# Fitting a β-sheet minibinder to an IclR-type helix-turn-helix protein

The site considered here poses a mixed chemical problem. A small nonpolar patch of proline, leucine and tyrosine lies among positively charged side chains, so a binder has to cover the patch while leaving those charges with partners or with water. The target is an HTH iclR-type domain-containing protein from an unclassified Curtobacterium, and the binder is a 94-residue miniprotein.

Target sequence: MRISDDPPHSPTTAPEQGASAAPQTGTVQTVEKTLTILEVVADRGGATAKEVAEATGYPLPTAYRLLHALVHADYLVHHRDQKRFELGHKLRSLGALAAP

Starting binder: GSVLNVDENVKVISRSLPDGISEITVKNKSDREMQIADEDDRTAIAQPKKSAVIRARKGTSITIVADDDNEPPLFYIIPILLDGGLEPLYNSNQ

Predicted starting complex, target first:
């Protein structure tokens, strides 16, 4: 006996479900957000913290905290008069080392 | 660690909470809205001249941003566990 509801297809979109029930607020999620922010700044050729927060959906204080961490590590440069963050020269040096 | 007023008109202040504190009252003494977040993206908004409470994990950092290009914010962080006094953990006018 067969149920008429069609089975299906393979649903192609498997949403990623983090298996962790406890918030992993320290290292892994922070690193992921930081890298996402770096990529937003790179893709846009620079961005303000508000633009980063809008693009990522992160709270503005989170965007500022992580942008400033990237500036401290020289991955970004902060042009305070324009409130813009842009890629720092350290990324050019790292890219040269990674490219054969 | 301690954050000085390094951003022109947007002050970003992060502070690790002392042990035993999981709620912070932020008194916003400026004329601008302040957005507040901890490291887990728990958020609060303190309206001008008002307070907001944020409940954060022990040991987290609280980051506060004033959306004001004209002046740095004045604020006090008042731990819920203080015994009746208003004691700022950080004053941006130092």
């Amino acid at each position: 006996m067969r149920i008429s509801d069609d089975p299906p297809h393979s649903p192609t979109t498997a949403p990623e479900q983090g298996a962790s029930a406890a918030p992993q607020t320290g290292t892994v999620q922070t690193v992921e957000k930081t890298l996402t922010i770096l990529e937003v700044v790179a893709d846009r050729g620079g961005a303000t913290a508000k633009e980063v927060a809008e693009a990522t959906g992160y709270p503005l204080p989170t965007a500022y905290r992580l942008l400033h961490a990237l500036v401290h590590a020289d991955y970004l440069v902060h042009h305070r008069d324009q409130k813009r963050f842009e890629l720092g020269h350290k990324l050019r040096s790292l890219g040269a080392l990674a490219a054969p | 660690g301690s954050v000085l007023n390094v951003d022109e008109n947007v002050k970003v202040i992060s502070r690790s909470l002392p042990d035993g504190i999981s709620e912070i009252t932020v008194k916003n003494k400026s004329d601008r809205e302040m957005q507040i977040a901890d490291e887990d993206d728990r958020t609060a908004i303190a309206q001008p001249k008002k307070s907001a409470v944020i409940r954060a994990r022990k040991g987290t950092s609280i980051t506060i941003v004033a959306d004001d290009d004209n002046e740095p914010p004045l604020f006090y962080i008042i731990p819920i566990l203080l015994d009746g006094g208003l004691e700022p953990l950080y004053n941006s006018n130092q």

Every structure and binding outcome here is a computed prediction, and none has been measured.

In the starting design, binder Q35, A37, T43, T63 and V65 cover a patch formed by target P59, L60, P61 and Y64, and binder V12 also meets Y64. Acidic binder residues line the edges. E39 lies against target R65, D41 forms a salt bridge with target K33 and a hydrogen bond with target T62, and D67 pairs with target K50.

Each variant is made from, and compared with, the best design so far, which we call the template.

## The sheet's edge and the outlying positions

S61T is worth a look, because it is predicted to improve binding. The serine, on binder strand 7, has no steady target contact, and the threonine only grazes target R65. The binder shifts, bringing its L4 and V6 against target H68 and giving up the salt bridge from D67 to target K50. Threonine is β-branched and generally suits strands, so the benefit may come through the sheet itself. S61T enters the template.

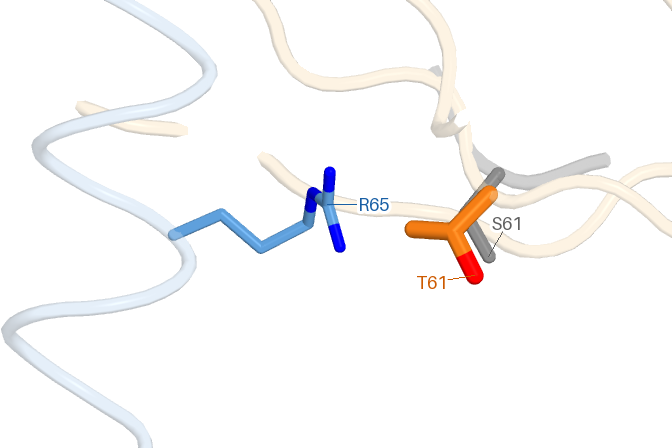
S61T beside target R65, with the old side chain in gray, the new one in orange and the target in blue. These views use one predicted model apiece and draw its polar contacts as dashes; a bond that most other predictions lack is treated as absent in the text.

Predicted binding after Q47K is on par with that of the template. Neither glutamine nor lysine at this loop position holds a target contact. The pose moves and adds contacts elsewhere, including a hydrogen bond from binder D7 to target H78, but these bring no net gain. The template keeps Q47.

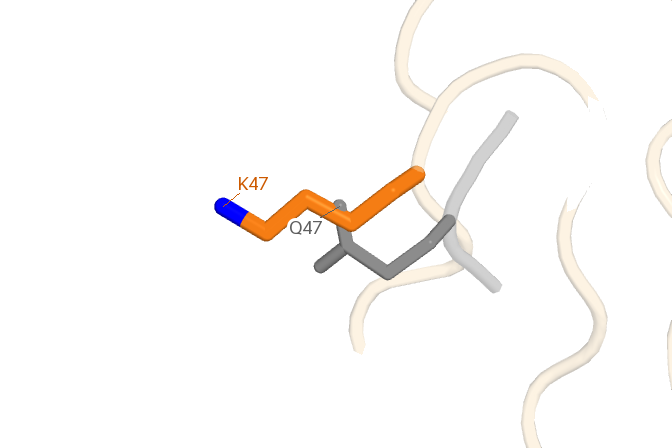
Q47K, with no target residue near enough to draw.

The N5Y variant's predicted affinity rises far above the template's. On strand 1, the asparagine makes a backbone hydrogen bond with target R80, whereas the tyrosine has no steady partner, so local contacts do not explain the gain. The binder settles differently, and its L4 and V6 leave target H68. Binder D67 now lies against target K50, makes a backbone hydrogen bond with it, and also hydrogen-bonds to target Y64. This new seating plausibly supplies the benefit, and N5Y is carried forward.

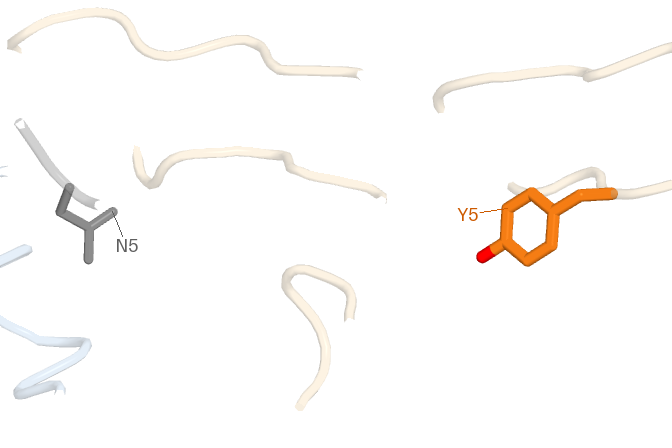
N5Y, with the old binder laid onto the new pose and no target residue close enough to show.

N93Y is expected to make no difference to binding. The asparagine, in the binder's C-terminal tail, only brushes target R80, and the tyrosine finds no lasting contact. Binder I77 also loses its contacts with target R65 and H68, at no evident cost. The template is unchanged.

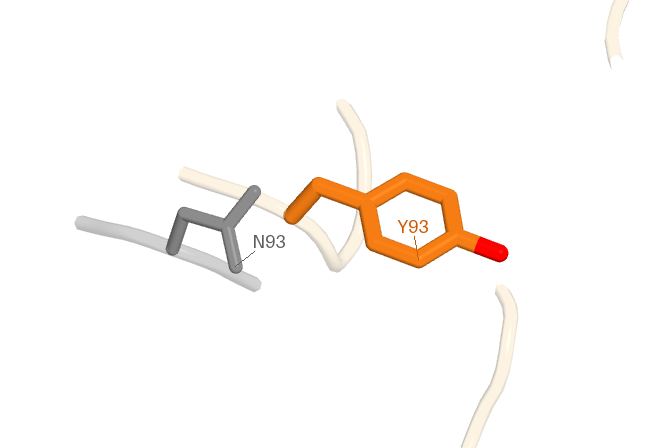
N93Y, with no target residue within drawing range.

## The proline patch

Given A37V, we would expect diminished binding. The alanine, on strand 4, rests on target P61. Valine reaches both P61 and P59, but the pose shifts, binder T43 loses target P59, and binder Y90 no longer packs against target H72. The likely reading is that a methyl group already fills this space and a branched side chain pushes the surfaces out of register. A37 stays.

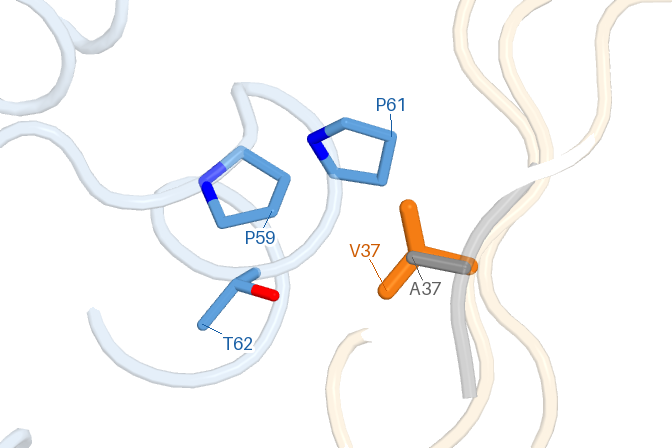
A37V with target P59, P61 and T62, the old binder laid onto the new pose.

## Strand 8, the tail and the supporting strands

The pair I77L and Q94N merits a look, because it leaves predicted binding where it is. On strand 8, leucine meets target R65 and H68 just as isoleucine does. At the chain's end, N94 lacks the backbone hydrogen bond that Q94 makes with target R80. Binder F75 gains contact with target R65, while binder Y90 loses its hydrogen bond to target H72. These changes may be minor or may cancel, and neither mutation is kept.

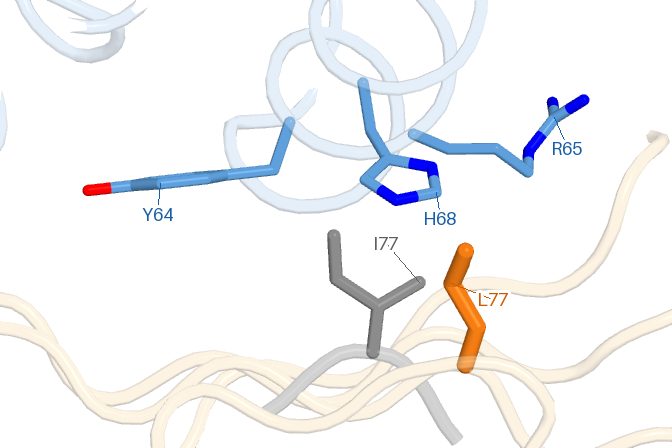
I77L with target Y64, R65 and H68.

Modelled binding after Y90H is far worse than the template's. The tyrosine, in the tail, lies against target H72 and hydrogen-bonds to it, while the shorter histidine holds no steady contact. The binder also moves, and D67 loses its hold on target K50 and its hydrogen bond to target Y64. The penalty may therefore reflect this distant disruption as much as the local loss. Y90 is retained.

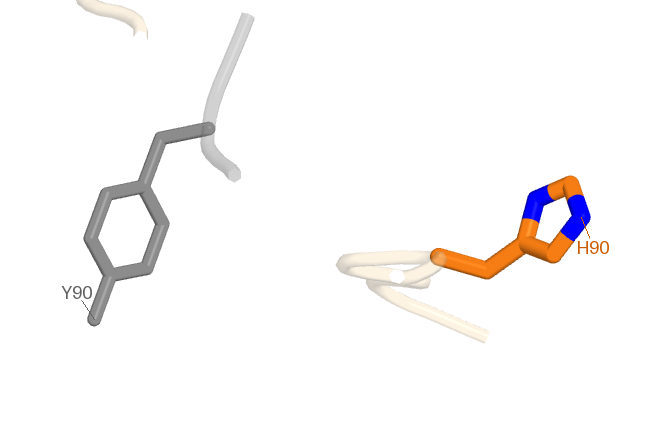
Y90H, with the old binder superimposed on the new pose and no target residue near enough to draw.

The R42Q variant's computed affinity sinks far below the template's. Neither side chain at this strand 5 position has a steady target contact, so the effect seems indirect. In the shifted pose, binder V12 gains target Y64 as binder F75 loses it, and binder D67 again comes away from target K50. The arginine may help organize the binder's acidic surroundings, though the contacts do not establish this. R42 stays.

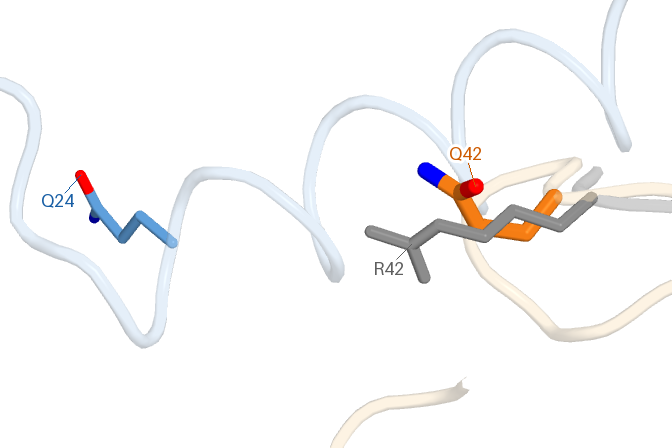
R42Q with target Q24.

Together, M34L and F75L are predicted to improve binding. Position 34, on strand 4, has no steady target contact with either side chain. On strand 8, phenylalanine touches target Y64 and H68, while leucine keeps only Y64. Better internal packing or an easier fit against Y64 could be responsible, but neither mutation can be credited alone. The pose shifts, and binder Y90 and Q94 release target H72 and R80, which suggests that those tail contacts are dispensable. Both mutations join the template.

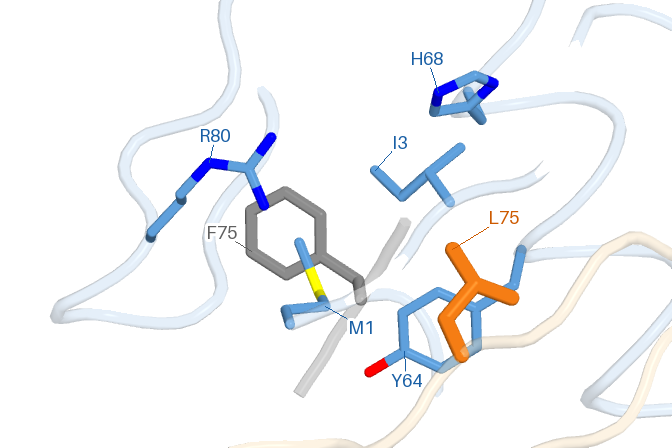
F75L with target M1, I3, Y64, H68 and R80.

## The acidic loops and their neighbours

With D38E and E39N, the expectation is weaker binding. D38, on strand 4, lightly touches target T62 and R65, and the longer glutamate holds neither. In the adjoining loop, E39 lies against target R65, whereas asparagine only skims T62 and R65. Binder D40 gains hydrogen bonds to target T30 and T62, but binder D41 loses target P59 and T62. Removing a negative charge beside the arginine and displacing D41 could each contribute. Neither mutation is kept.

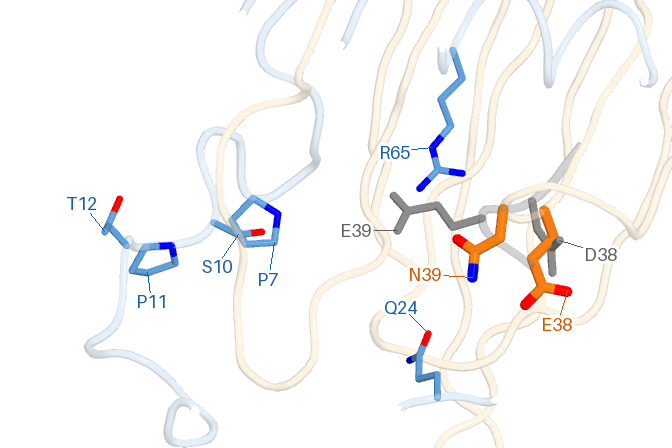
D38E and E39N with target P7, S10, P11, T12, Q24 and R65.

The combination of E71V and L75I is instructive, because it does not move predicted binding. Loop residue 71 keeps its backbone hydrogen bond with target K83, consistent with an interaction that needs no particular side chain. Isoleucine at 75 meets target Y64 as leucine does. Both contacts survive a shift in pose, and the template stays as it is.

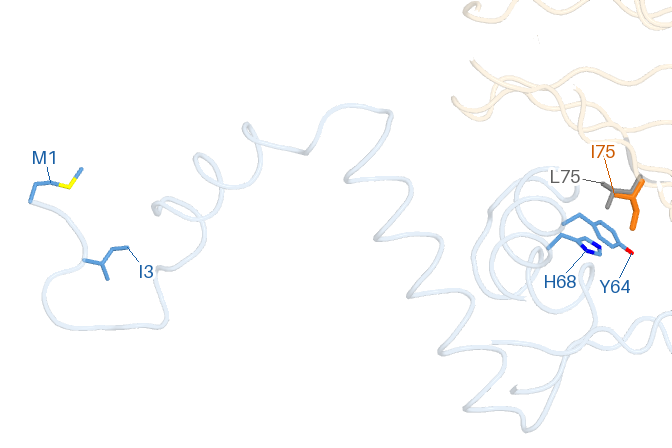
L75I with target M1, I3, Y64 and H68.

## The sheet face and its borders

After I36M, computed binding is level with the template's. Both isoleucine and methionine on strand 4 make only glancing contact with target P61. The pose shifts, but the more flexible side chain finds no new partner, and I36 remains.

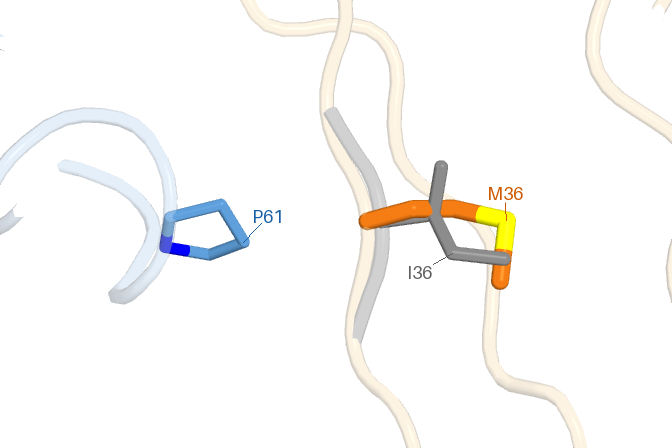
I36M with target P61.

The P79R variant's predicted affinity stays level with the template's. Neither residue at this strand 8 position engages the target steadily. A change in pose brings binder T63 against target R65 without apparent benefit, so the mutation is not kept.

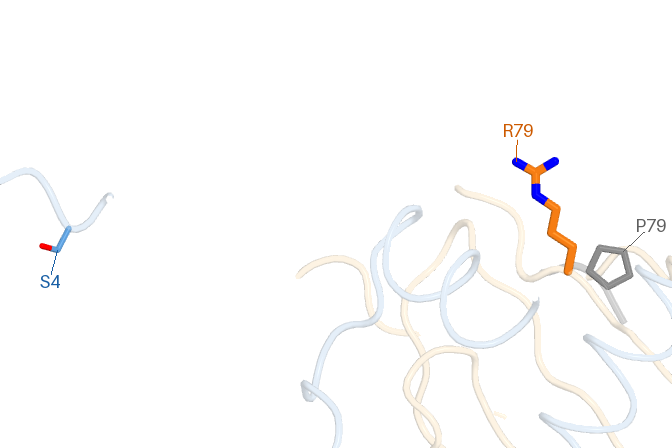
P79R with target S4.

V65F is predicted to impair binding severely. The valine, on strand 7, sits against target L60, P61 and Y64, at the centre of the nonpolar patch. Phenylalanine touches the same residues, but the binder shifts. Binder T63 gains a hydrogen bond to target R65, while binder E39, D41 and D67 lose their packing against target R65, T62 and K50, respectively. The ring seems too bulky to let both acidic edges settle. V65 stays.

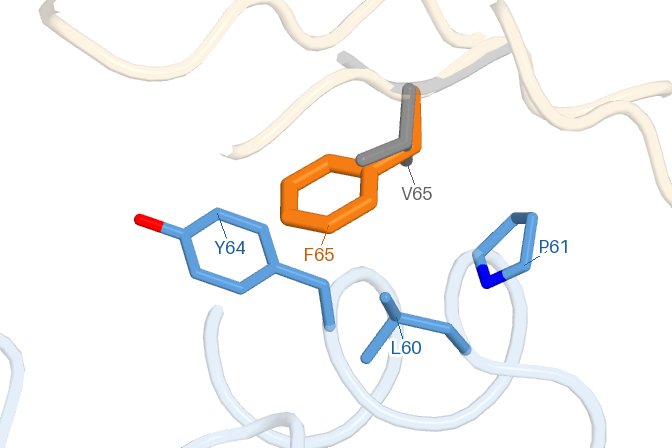
V65F with target L60, P61 and Y64, the old binder laid onto the new pose.

Given P73E, we would expect greatly diminished binding. The loop proline rests against target K83, whereas glutamate merely grazes target Y64, despite having a charge that could suit the lysine. Binder E39 loses target R65, and binder D67 trades its packing and backbone hydrogen bond with target K50 for a salt bridge. New contacts from binder T63 to target R65 and from binder E71 to target K83 do not compensate. Proline's rigidity may be what holds this loop in shape, and P73 is retained.

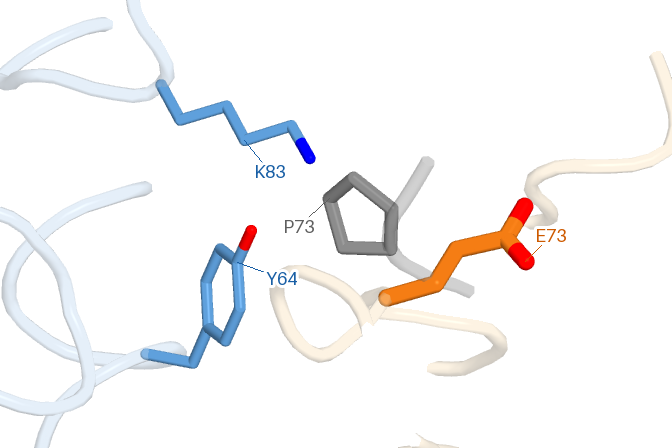
P73E with target Y64 and K83.

Y76F deserves a look, because it leaves modelled binding unaltered. Neither ring at this strand 8 position has a steady target contact, so the hydroxyl appears unimportant to the interface. The shifted pose adds a hydrogen bond from binder Y90 to target R80, with no net effect. The template keeps Y76.

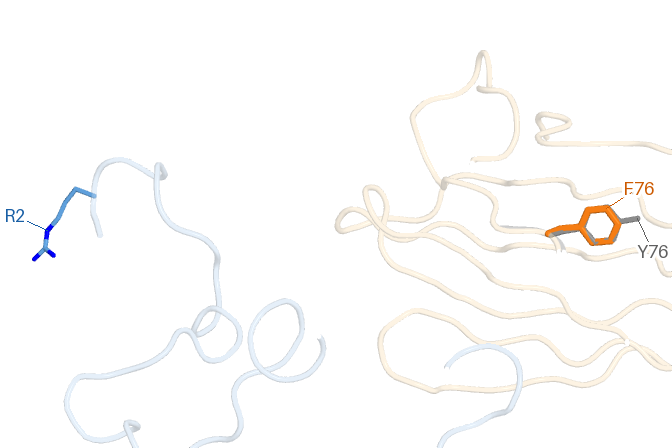
Y76F with target R2.

Predicted binding after P79H matches the template's. Like proline and arginine here, histidine has no lasting target contact, and the shift again brings binder T63 against target R65. The position appears tolerant, and the mutation is not carried forward.

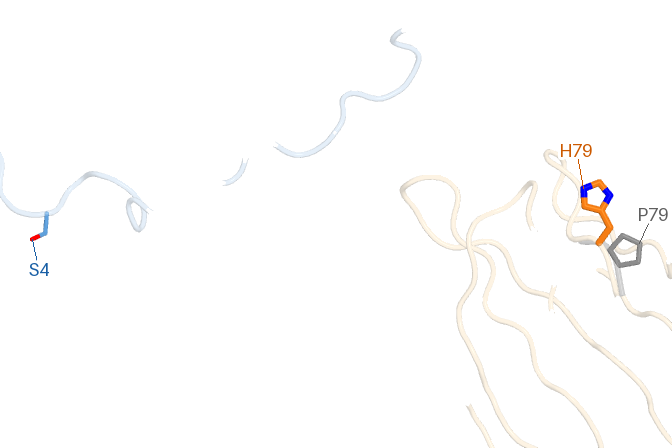
P79H with target S4.

## The interface as a whole

The best design carries N5Y, M34L, S61T and F75L. Its predicted binding is far better than that of the starting design, and its interface is modelled with confidence.

Final binder: GSVLYVDENVKVISRSLPDGISEITVKNKSDRELQIADEDDRTAIAQPKKSAVIRARKGTTITIVADDDNEPPLLYIIPILLDGGLEPLYNSNQ

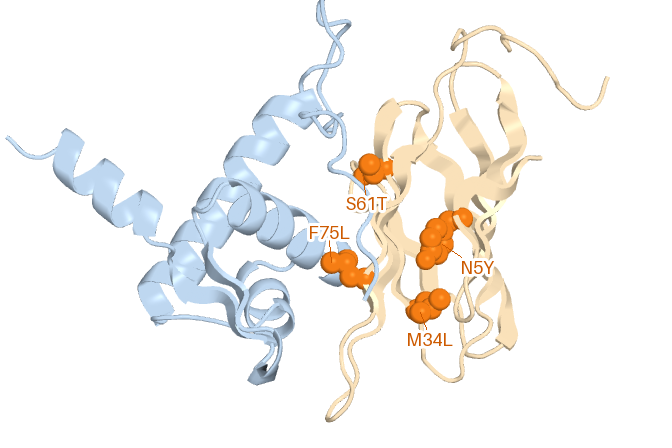
The final complex, with the target in pale blue, the binder in pale orange and the side chains that differ from the start as orange spheres.

The predictions favor a sheet face of modest side chains over target P59, L60, P61 and Y64. Binder A37 and V65 should stay compact, flanked by Q35, T43 and T63. Aliphatic residues suit binder positions 75 and 77, against target Y64 and R65, and either leucine or isoleucine appears acceptable.

Around that centre, the predictions favor acidic residues in well-seated loops and strands. On one edge, binder D41 pairs with target K33 and hydrogen-bonds to target T62, while binder E39 lies against target R65. On the other, binder D67 holds target K50 and Y64 and forms a salt bridge with target K83, and binder D69 pairs with K50. Binder D68 and E71 make backbone hydrogen bonds with K83, and P73 rests against it. The packing of D67 against K50 is especially telling, since it appears with the largest predicted gain and disappears in every large loss.

The changes to avoid are added bulk at binder positions 37 and 65, the joint replacement of D38 and E39, and substitutions such as R42Q, P73E and Y90H that unseat D67 in the models. Y5 and T61 are worth keeping despite having little direct contact. Overall, the predictions favor a binder that lies close against the nonpolar patch with both acidic edges in place.